Engineer: This site mixes aromatic and aliphatic side chains with many acidic ones, so a binder has to cover a greasy patch while accommodating the charges around it. The target is a YlbF family regulator from Campylobacterales.

Target sequence: MNTVEMAYECACFKKSEYEAKKAFDNQQDAYNYANVLAELMNEEFCSTHQFVSQKTEDDNFIIGVFDNPNAGSCGTGSSDSSCDSGSCGC

Starting minibinder, 87 residues: SFLIRRLRRLVARLARRFPYTRRDAARLERLLRNAGLKKHAVDARILILMKIFNIEQNGPALSRSDRRFFARIRRTAREVIRRVQAQ

Structure prediction before any mutation:
């Protein structure tokens, strides 16, 4: 059994229908899920955070939540956009 | 009726051989959401995207493991249709 879980749940994640922790029968499925979910969140959520799959020492996965280095430079967007610029609580 | 018929056609297409596309995953999710099956919609989209990702990493495949993965997708899609028909 291999798991994928969020390092922490930002505001965009809490609004989403994605699960904070999921278990898989094998490491390949967990790896595929972690990468797919991270990519989906990077595409769908605001640019405040970047999501990266990370393999743990126990052969499980954690999706890390990191500050996007360009988020401040993209702050020309309005506060009413949750998808493009830094008003999103990611 | 019309939505269920469209869902059945998409599932039959997904039950056939590779290749799947990202557009197929999005289309299935939209149809399931329109049928009121939000949890199944998210799961179905992710399962198809996982298969696409696996092929990108490991090459196009008709391996035994890929056949098992296709079988899992087909079972998931059949379960979704069964639940829609039961309501």
């Amino acid at each position: 059994m291999n798991t994928v879980e969020m390092a922490y749940e930002c505001a965009c994640f809490k609004k989403s229908e994605y699960e904070a922790k999921k278990a898989f029968d094998n490491q390949q499925d967990a790896y595929n899920y972690a990468n797919v979910l991270a990519e989906l969140m990077n595409e769908e959520f605001c640019s405040t955070h970047q999501f990266v799959s990370q393999k743990t020492e126990d052969d499980n996965f954690i999706i890390g939540v990191f500050d996007n280095p360009n988020a401040g430079s993209c702050g020309t967007g309005s506060s009413d956009s949750s998808c493009d610029s830094g008003s999103c609580g990611c | 009726s019309f939505l269920i018929r469209r869902l059945r056609r998409l599932v039959a297409r997904l039950a056939r051989r590779f290749p799947y596309t990202r557009r197929d995953a999005a289309r299935l999710e939209r149809l399931l959401r329109n049928a009121g099956l939000k949890k199944h919609a998210v799961d179905a989209r992710i399962l198809i995207l996982m298969k696409i990702f696996n092929i990108e990493q490991n090459g196009p495949a008709l391996s035994r493991s890929d056949r098992r993965f296709f079988a899992r997708i087909r079972r998931t899609a059949r379960e979704v249709i069964r639940r829609v028909q039961a309501q």

Analyst: Every structure and effect here is computed, not measured. Binder helix 3 supplies most of the starting interface. Its V42 rests against target E17 and Y18, I46 against target Y18 and Y33, and L49 against target V36 and L40, while M50 and F53 cover the target helix between D29 and V36. Binder R33 and R45 form salt bridges with target E17 and E44, respectively.

Engineer: That is our baseline until a variant outperforms it in silico. What do the binder edits D43W and N54Y do?

Analyst: Predicted affinity decreases sharply. Binder D43 sits near the like charge of target E19, and binder N54 grazes target Q28 and N32. The variant has no reliable placement, so crowding by the larger rings is only a guess.

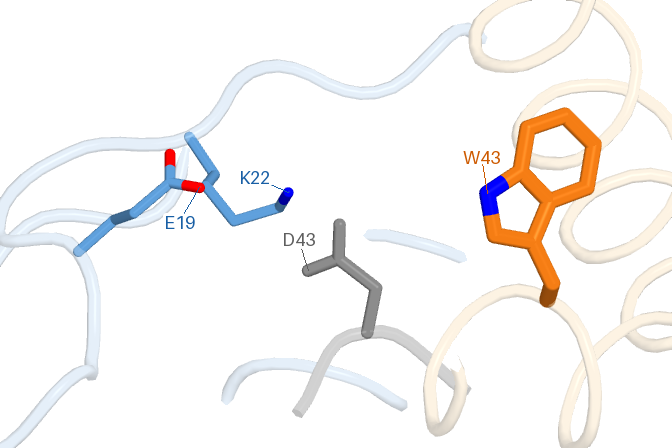
D43W overlaid on the earlier pose near target E19 and K22, with the old side chain gray, the new one orange and target residues blue. Each close-up shows one of several predicted models, with close polar atoms joined by dashes; the text follows the consensus of the predictions, so the two can differ.

Engineer: What about I46W with F53H?

Analyst: The pair is predicted to bind far worse. Binder I46 normally meets target Y18 and Y33, and binder F53 spans target Y31, N32, N35 and V36. No dependable complex emerges; tryptophan may be too bulky, histidine too polar, or both.

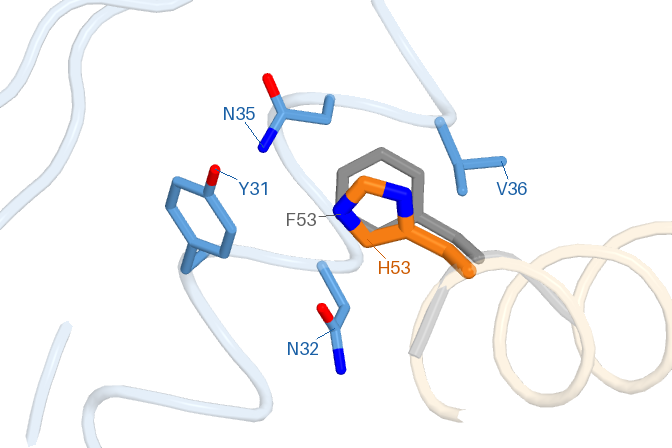
F53H beside target Y31, N32, N35 and V36.

Engineer: And F53I with N58D?

Analyst: It underperforms heavily in silico, and its position is uncertain. Branched isoleucine may not reproduce the flat face of F53. Binder N58 only brushes target Q28, but aspartate adds negative charge near an acidic partner, so either edit could contribute.

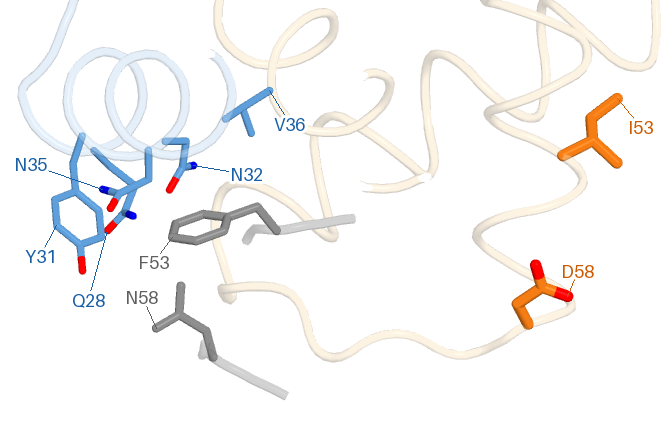
F53I and N58D overlaid on the earlier pose, with target Q28, Y31, N32, N35 and V36.

Engineer: This round combines D43N and N58G.

Analyst: Predicted affinity is essentially unchanged, so the baseline stays. Binder N43 skims target E19 without the like charge, G58 loses touch with the target, and binder K38 settles against target E17. Relieving that repulsion apparently offers little, unless the edits cancel.

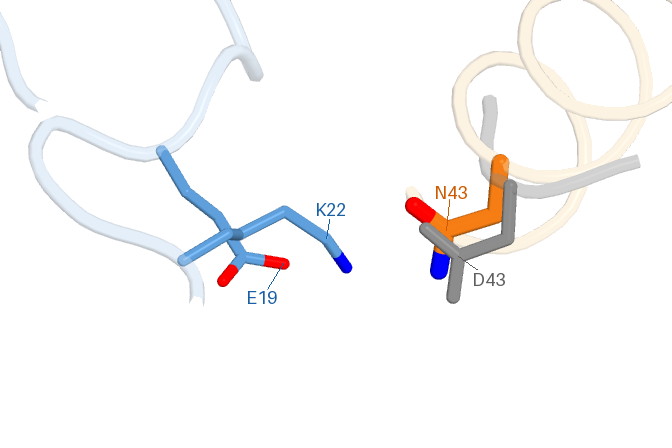
D43N near target E19 and K22.

Engineer: How do R22Y and I46V fare?

Analyst: They are predicted to bind much worse, with no trustworthy arrangement. Binder R22 lightly touches target E39, and tyrosine removes its charge. Valine is a carbon smaller than I46 and may underfill the space at target Y18 and Y33.

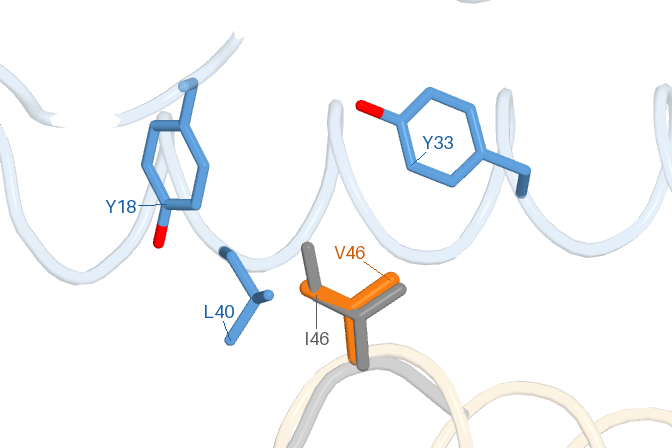
I46V with target Y18, Y33 and L40.

Engineer: What happens with K38F and V42K?

Analyst: Predicted affinity decreases steeply. In the baseline, binder K38 grazes target E17 and binder V42 lies against target E17 and Y18. The variant cannot be placed reliably; perhaps a long, charged lysine fits poorly where a compact valine sits.

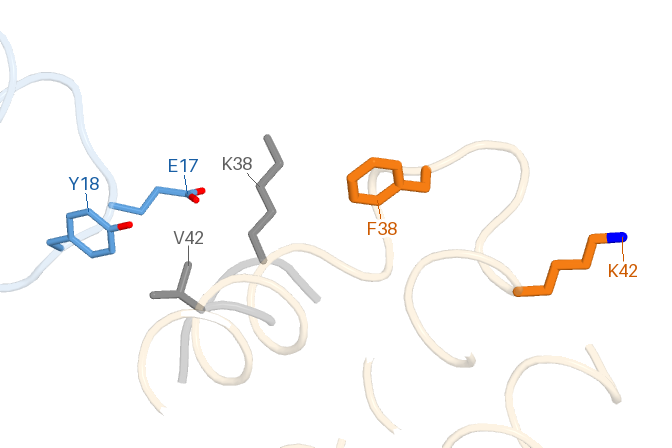
V42K and K38F overlaid on the earlier pose, with target E17 and Y18.

Engineer: And A26D with L49G?

Analyst: This variant is predicted to bind far better, and both edits enter the baseline. Binder position 26 has no lasting target contact either way. L49 presses on target V36 and L40, whereas glycine just brushes V36. Binder R23 gains a salt bridge to target D25, binder K38 and R45 settle against target E17 and E44, and binder R33 loses its bridge. Leucine usually suits a helix better than glycine, but removing its bulk may let this one seat differently.

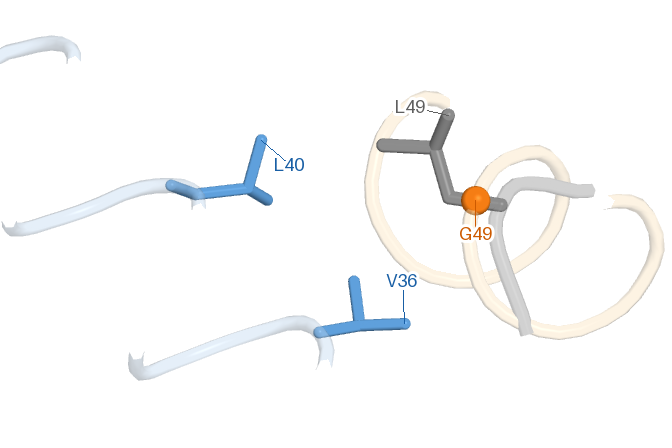
L49G facing target V36 and L40.

Engineer: How does K38Y with F53L compare?

Analyst: It underperforms the new baseline in silico. Binder Y38 still lies against target E17 but cannot keep lysine's salt bridge. L53 retains target N32 while giving up Y31, N35 and V36. New hydrogen bonds from binder Q57 to target Q28 and Y31 apparently do not compensate.

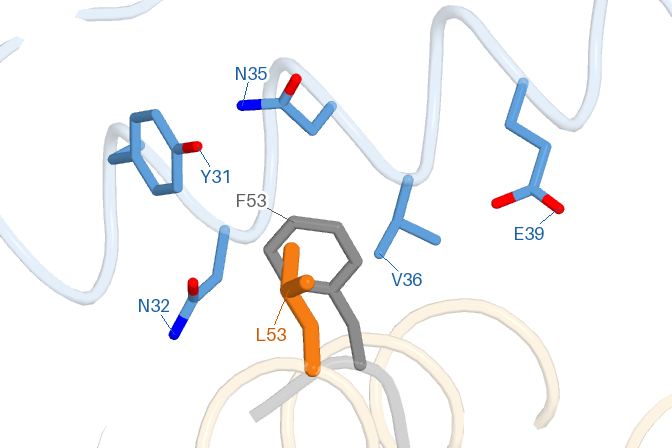
F53L with target Y31, N32, N35, V36 and E39.

Engineer: What about F53N and R78D?

Analyst: Predicted affinity decreases greatly, leaving no credible pose. Asparagine removes the ring covering the target helix, while aspartate reverses the charge of binder R78, which pairs with target E43 in the baseline. Either could be costly.

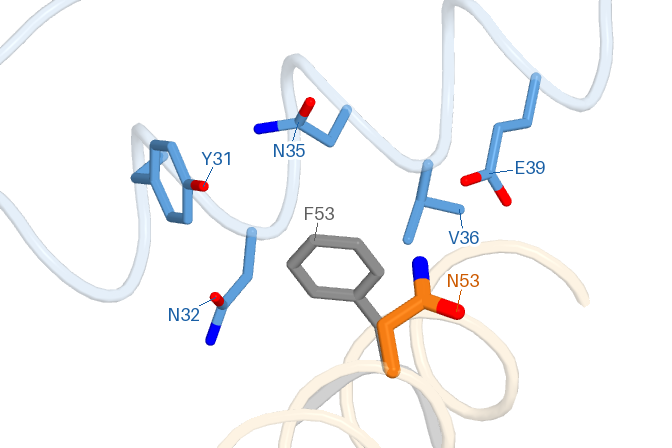
F53N overlaid on the earlier pose, with target Y31, N32, N35, V36 and E39.

Engineer: This round pairs F53M with N54L.

Analyst: It is predicted to bind far worse, and its contacts cannot be assigned. Both new side chains are hydrophobic, suggesting that greasiness is not enough. Methionine lacks the ring's shape, and leucine replaces an amide beside the target's polar Q28 and N32.

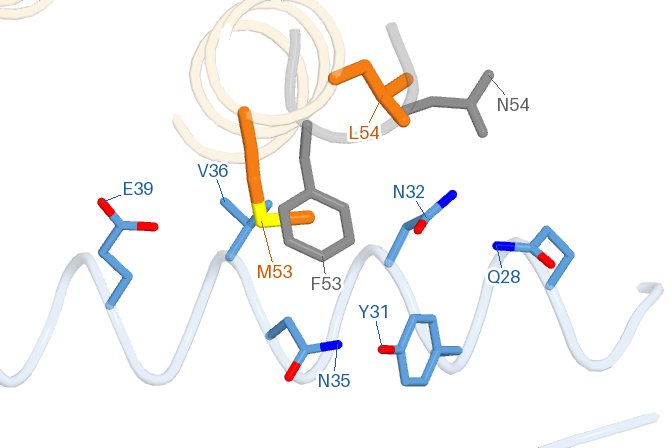
F53M and N54L with target Q28, Y31, N32, N35, V36 and E39.

Engineer: What do R27P and I81V do?

Analyst: They outperform the baseline in silico and are carried forward. Binder R27 lies near target K22, another positive charge, while P27 makes no lasting contact; nor does binder position 81, before or after. Binder R23 switches from target D25 to D29, and binder K38 loses its salt bridge. Reduced repulsion or a proline-induced adjustment of helix 2 might help, but neither edit is isolated.

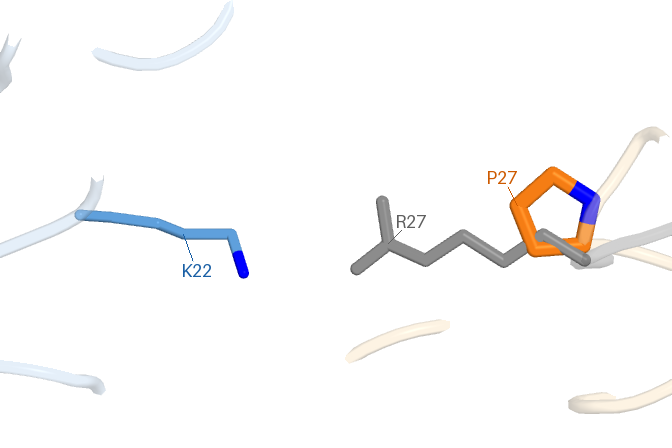
R27P near target K22.

Engineer: And P27R with G49L?

Analyst: Predicted affinity decreases sharply. Binder L49 regains target V36 and L40, while R27 has no steady partner. Some salt bridges appear, but those from binder R23 to target D29 and binder R45 to target E43 vanish. This fits the idea that leucine alters the seating, although position 27 changes too.

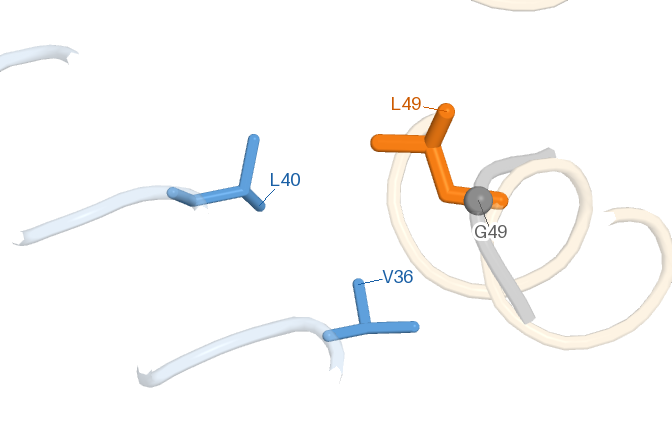
G49L facing target V36 and L40.

Engineer: How about K51M and Q85R?

Analyst: The combination is predicted to bind worse. Binder position 51 stays off the target, while R85, unlike glutamine, forms salt bridges with target E17 and E44. These favorable-looking contacts do not explain the result.

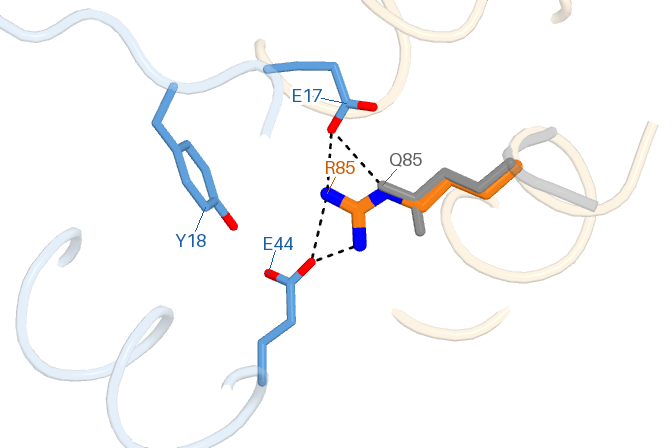
Q85R with target E17, Y18 and E44.

Engineer: What comes of K38Y with N54E?

Analyst: It underperforms by a wide margin in silico. Binder Y38 keeps contact with target E17, but binder V42 loses it. E54 skims target N32 and no longer reaches Q28. Removing a positive charge and adding a negative one plausibly suits this acidic surface poorly.

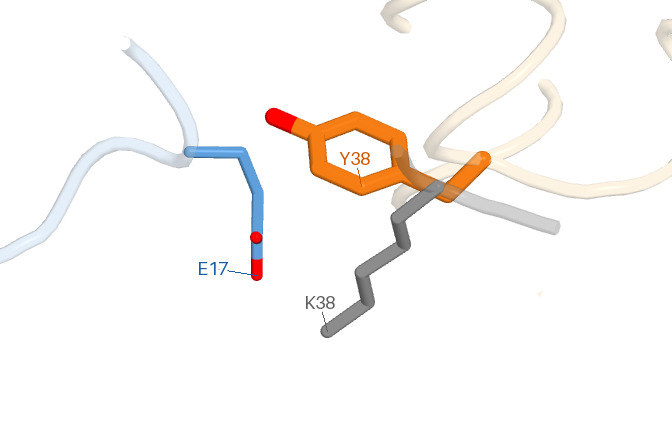
K38Y beside target E17.

Engineer: This round has R45M and F53H.

Analyst: Predicted affinity decreases greatly. Binder M45 lies against target Y18 and L40 but forfeits arginine's salt bridges to target E43 and E44. H53 keeps target Y31 and N35 and hydrogen-bonds to N32, yet loses V36. Both the lost charge pairing and the reduced hydrophobic cover may matter.

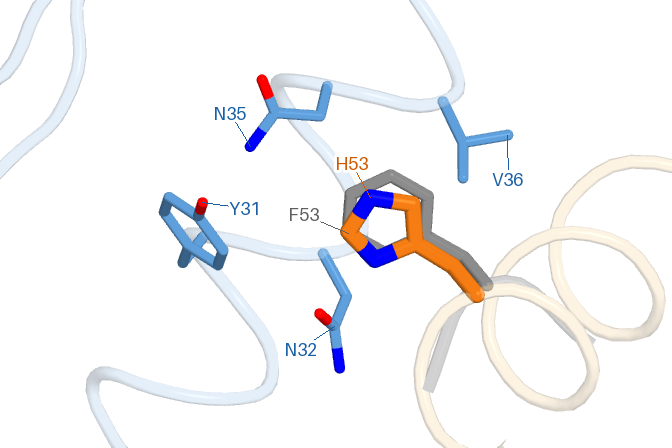
F53H against target Y31, N32, N35 and V36.

Engineer: What about D26A with Q85R?

Analyst: Predicted affinity increases, and this becomes the baseline. Binder position 26 remains out of contact. R85 reaches the target where glutamine does not, lying along E17 and bridging to E17 and E44, and binder N54 gains a hydrogen bond to target N32. Since Q85R underperforms in silico alongside K51M, the accompanying edit seems to matter.

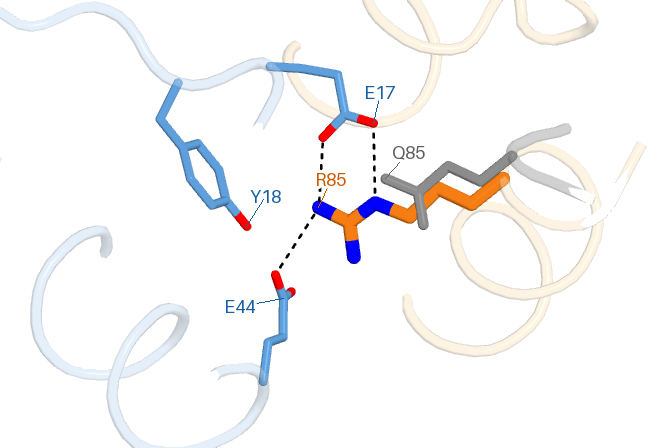
Q85R beside target E17, Y18 and E44.

Engineer: And K38H with M50F?

Analyst: That variant is predicted to bind much worse and has no reliable placement. Binder M50 fits among target D29, N32, Y33 and V36, where a rigid ring may not follow methionine's flexible path. Histidine also largely removes the charge of binder K38 beside target E17.

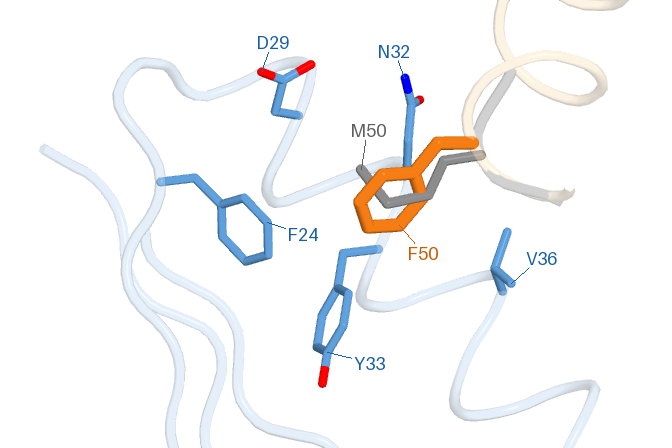
M50F overlaid on the earlier pose, with target F24, D29, N32, Y33 and V36.

Engineer: How do K39M and N58G fare?

Analyst: They underperform severely in silico, with no dependable complex. Binder K39 touches target E17 and forms a salt bridge with E19, which methionine cannot do. N58 only grazes target Q28, and N58G is tolerated alongside D43N, so suspicion falls on K39M, though the backgrounds differ.

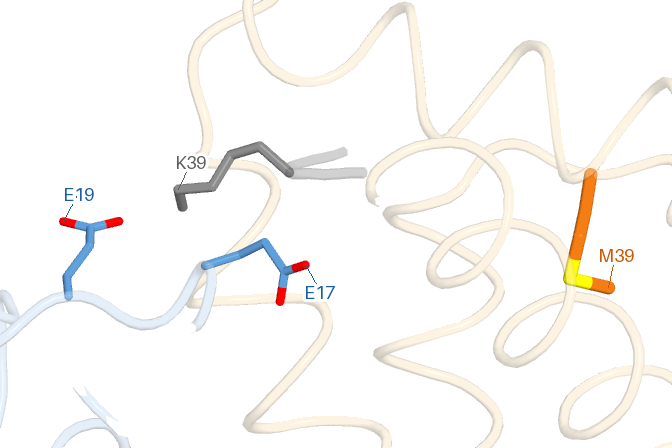
K39M overlaid on the earlier pose, with target E17 and E19.

Engineer: What happens with V42R and N54H?

Analyst: Predicted affinity decreases. Binder R42 keeps target Y18 and hydrogen-bonds to the backbone of target S16, but loses valine's contact with E17. H54 retains the hydrogen bond to target N32 and leans on Q28. Binder K39 loses its bridge to target E19, so the longer arginine may disturb the fit along this loop.

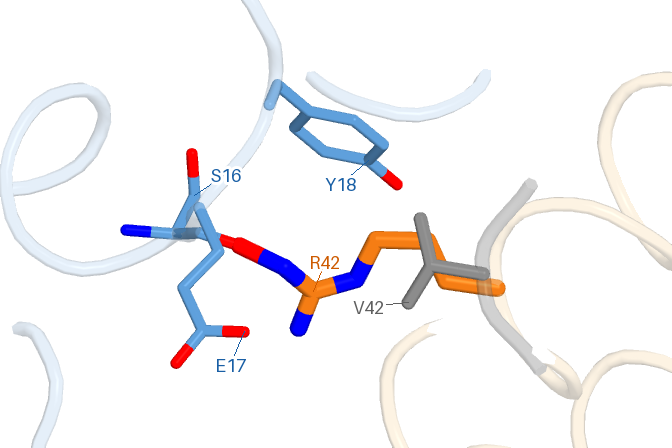
V42R with target S16, E17 and Y18.

Engineer: Which design ranks highest overall?

Analyst: The baseline from the D26A and Q85R round, which is predicted to bind far better than the start. It carries R27P, L49G, I81V and Q85R, with position 26 back at alanine.

Its sequence: SFLIRRLRRLVARLARRFPYTRRDAAPLERLLRNAGLKKHAVDARILIGMKIFNIEQNGPALSRSDRRFFARIRRTAREVVRRVRAQ

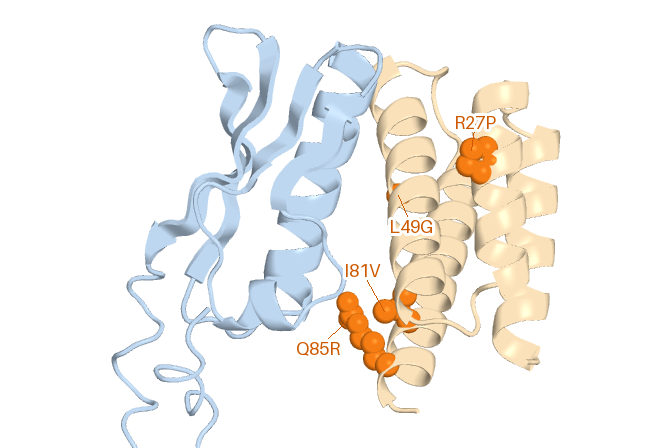
The whole final complex, with the target pale blue, the binder pale orange and side chains that differ from the start as orange spheres.

Engineer: So what does this target want from a binder?

Analyst: The predictions favor a closely fitted hydrophobic face on binder helix 3: compact V42 at target Y18, I46 at target Y18 and Y33, flexible M50 reaching target Y33 and V36, and the F53 ring across target Y31, N32, N35 and V36. They favor glycine over leucine at binder position 49, and a neutral amide at 54 beside target N32.

Around that face, they favor positive side chains meeting the target's acids: binder R23 at target D25, K38 at E17, K39 at E19, R45 at E43 and E44, R78 at E43, and R85 at E17 and E44. They argue against replacing F53, resizing the other hydrophobic anchors, or removing those positive charges. Because the edits come in pairs, each single-position preference remains an inference.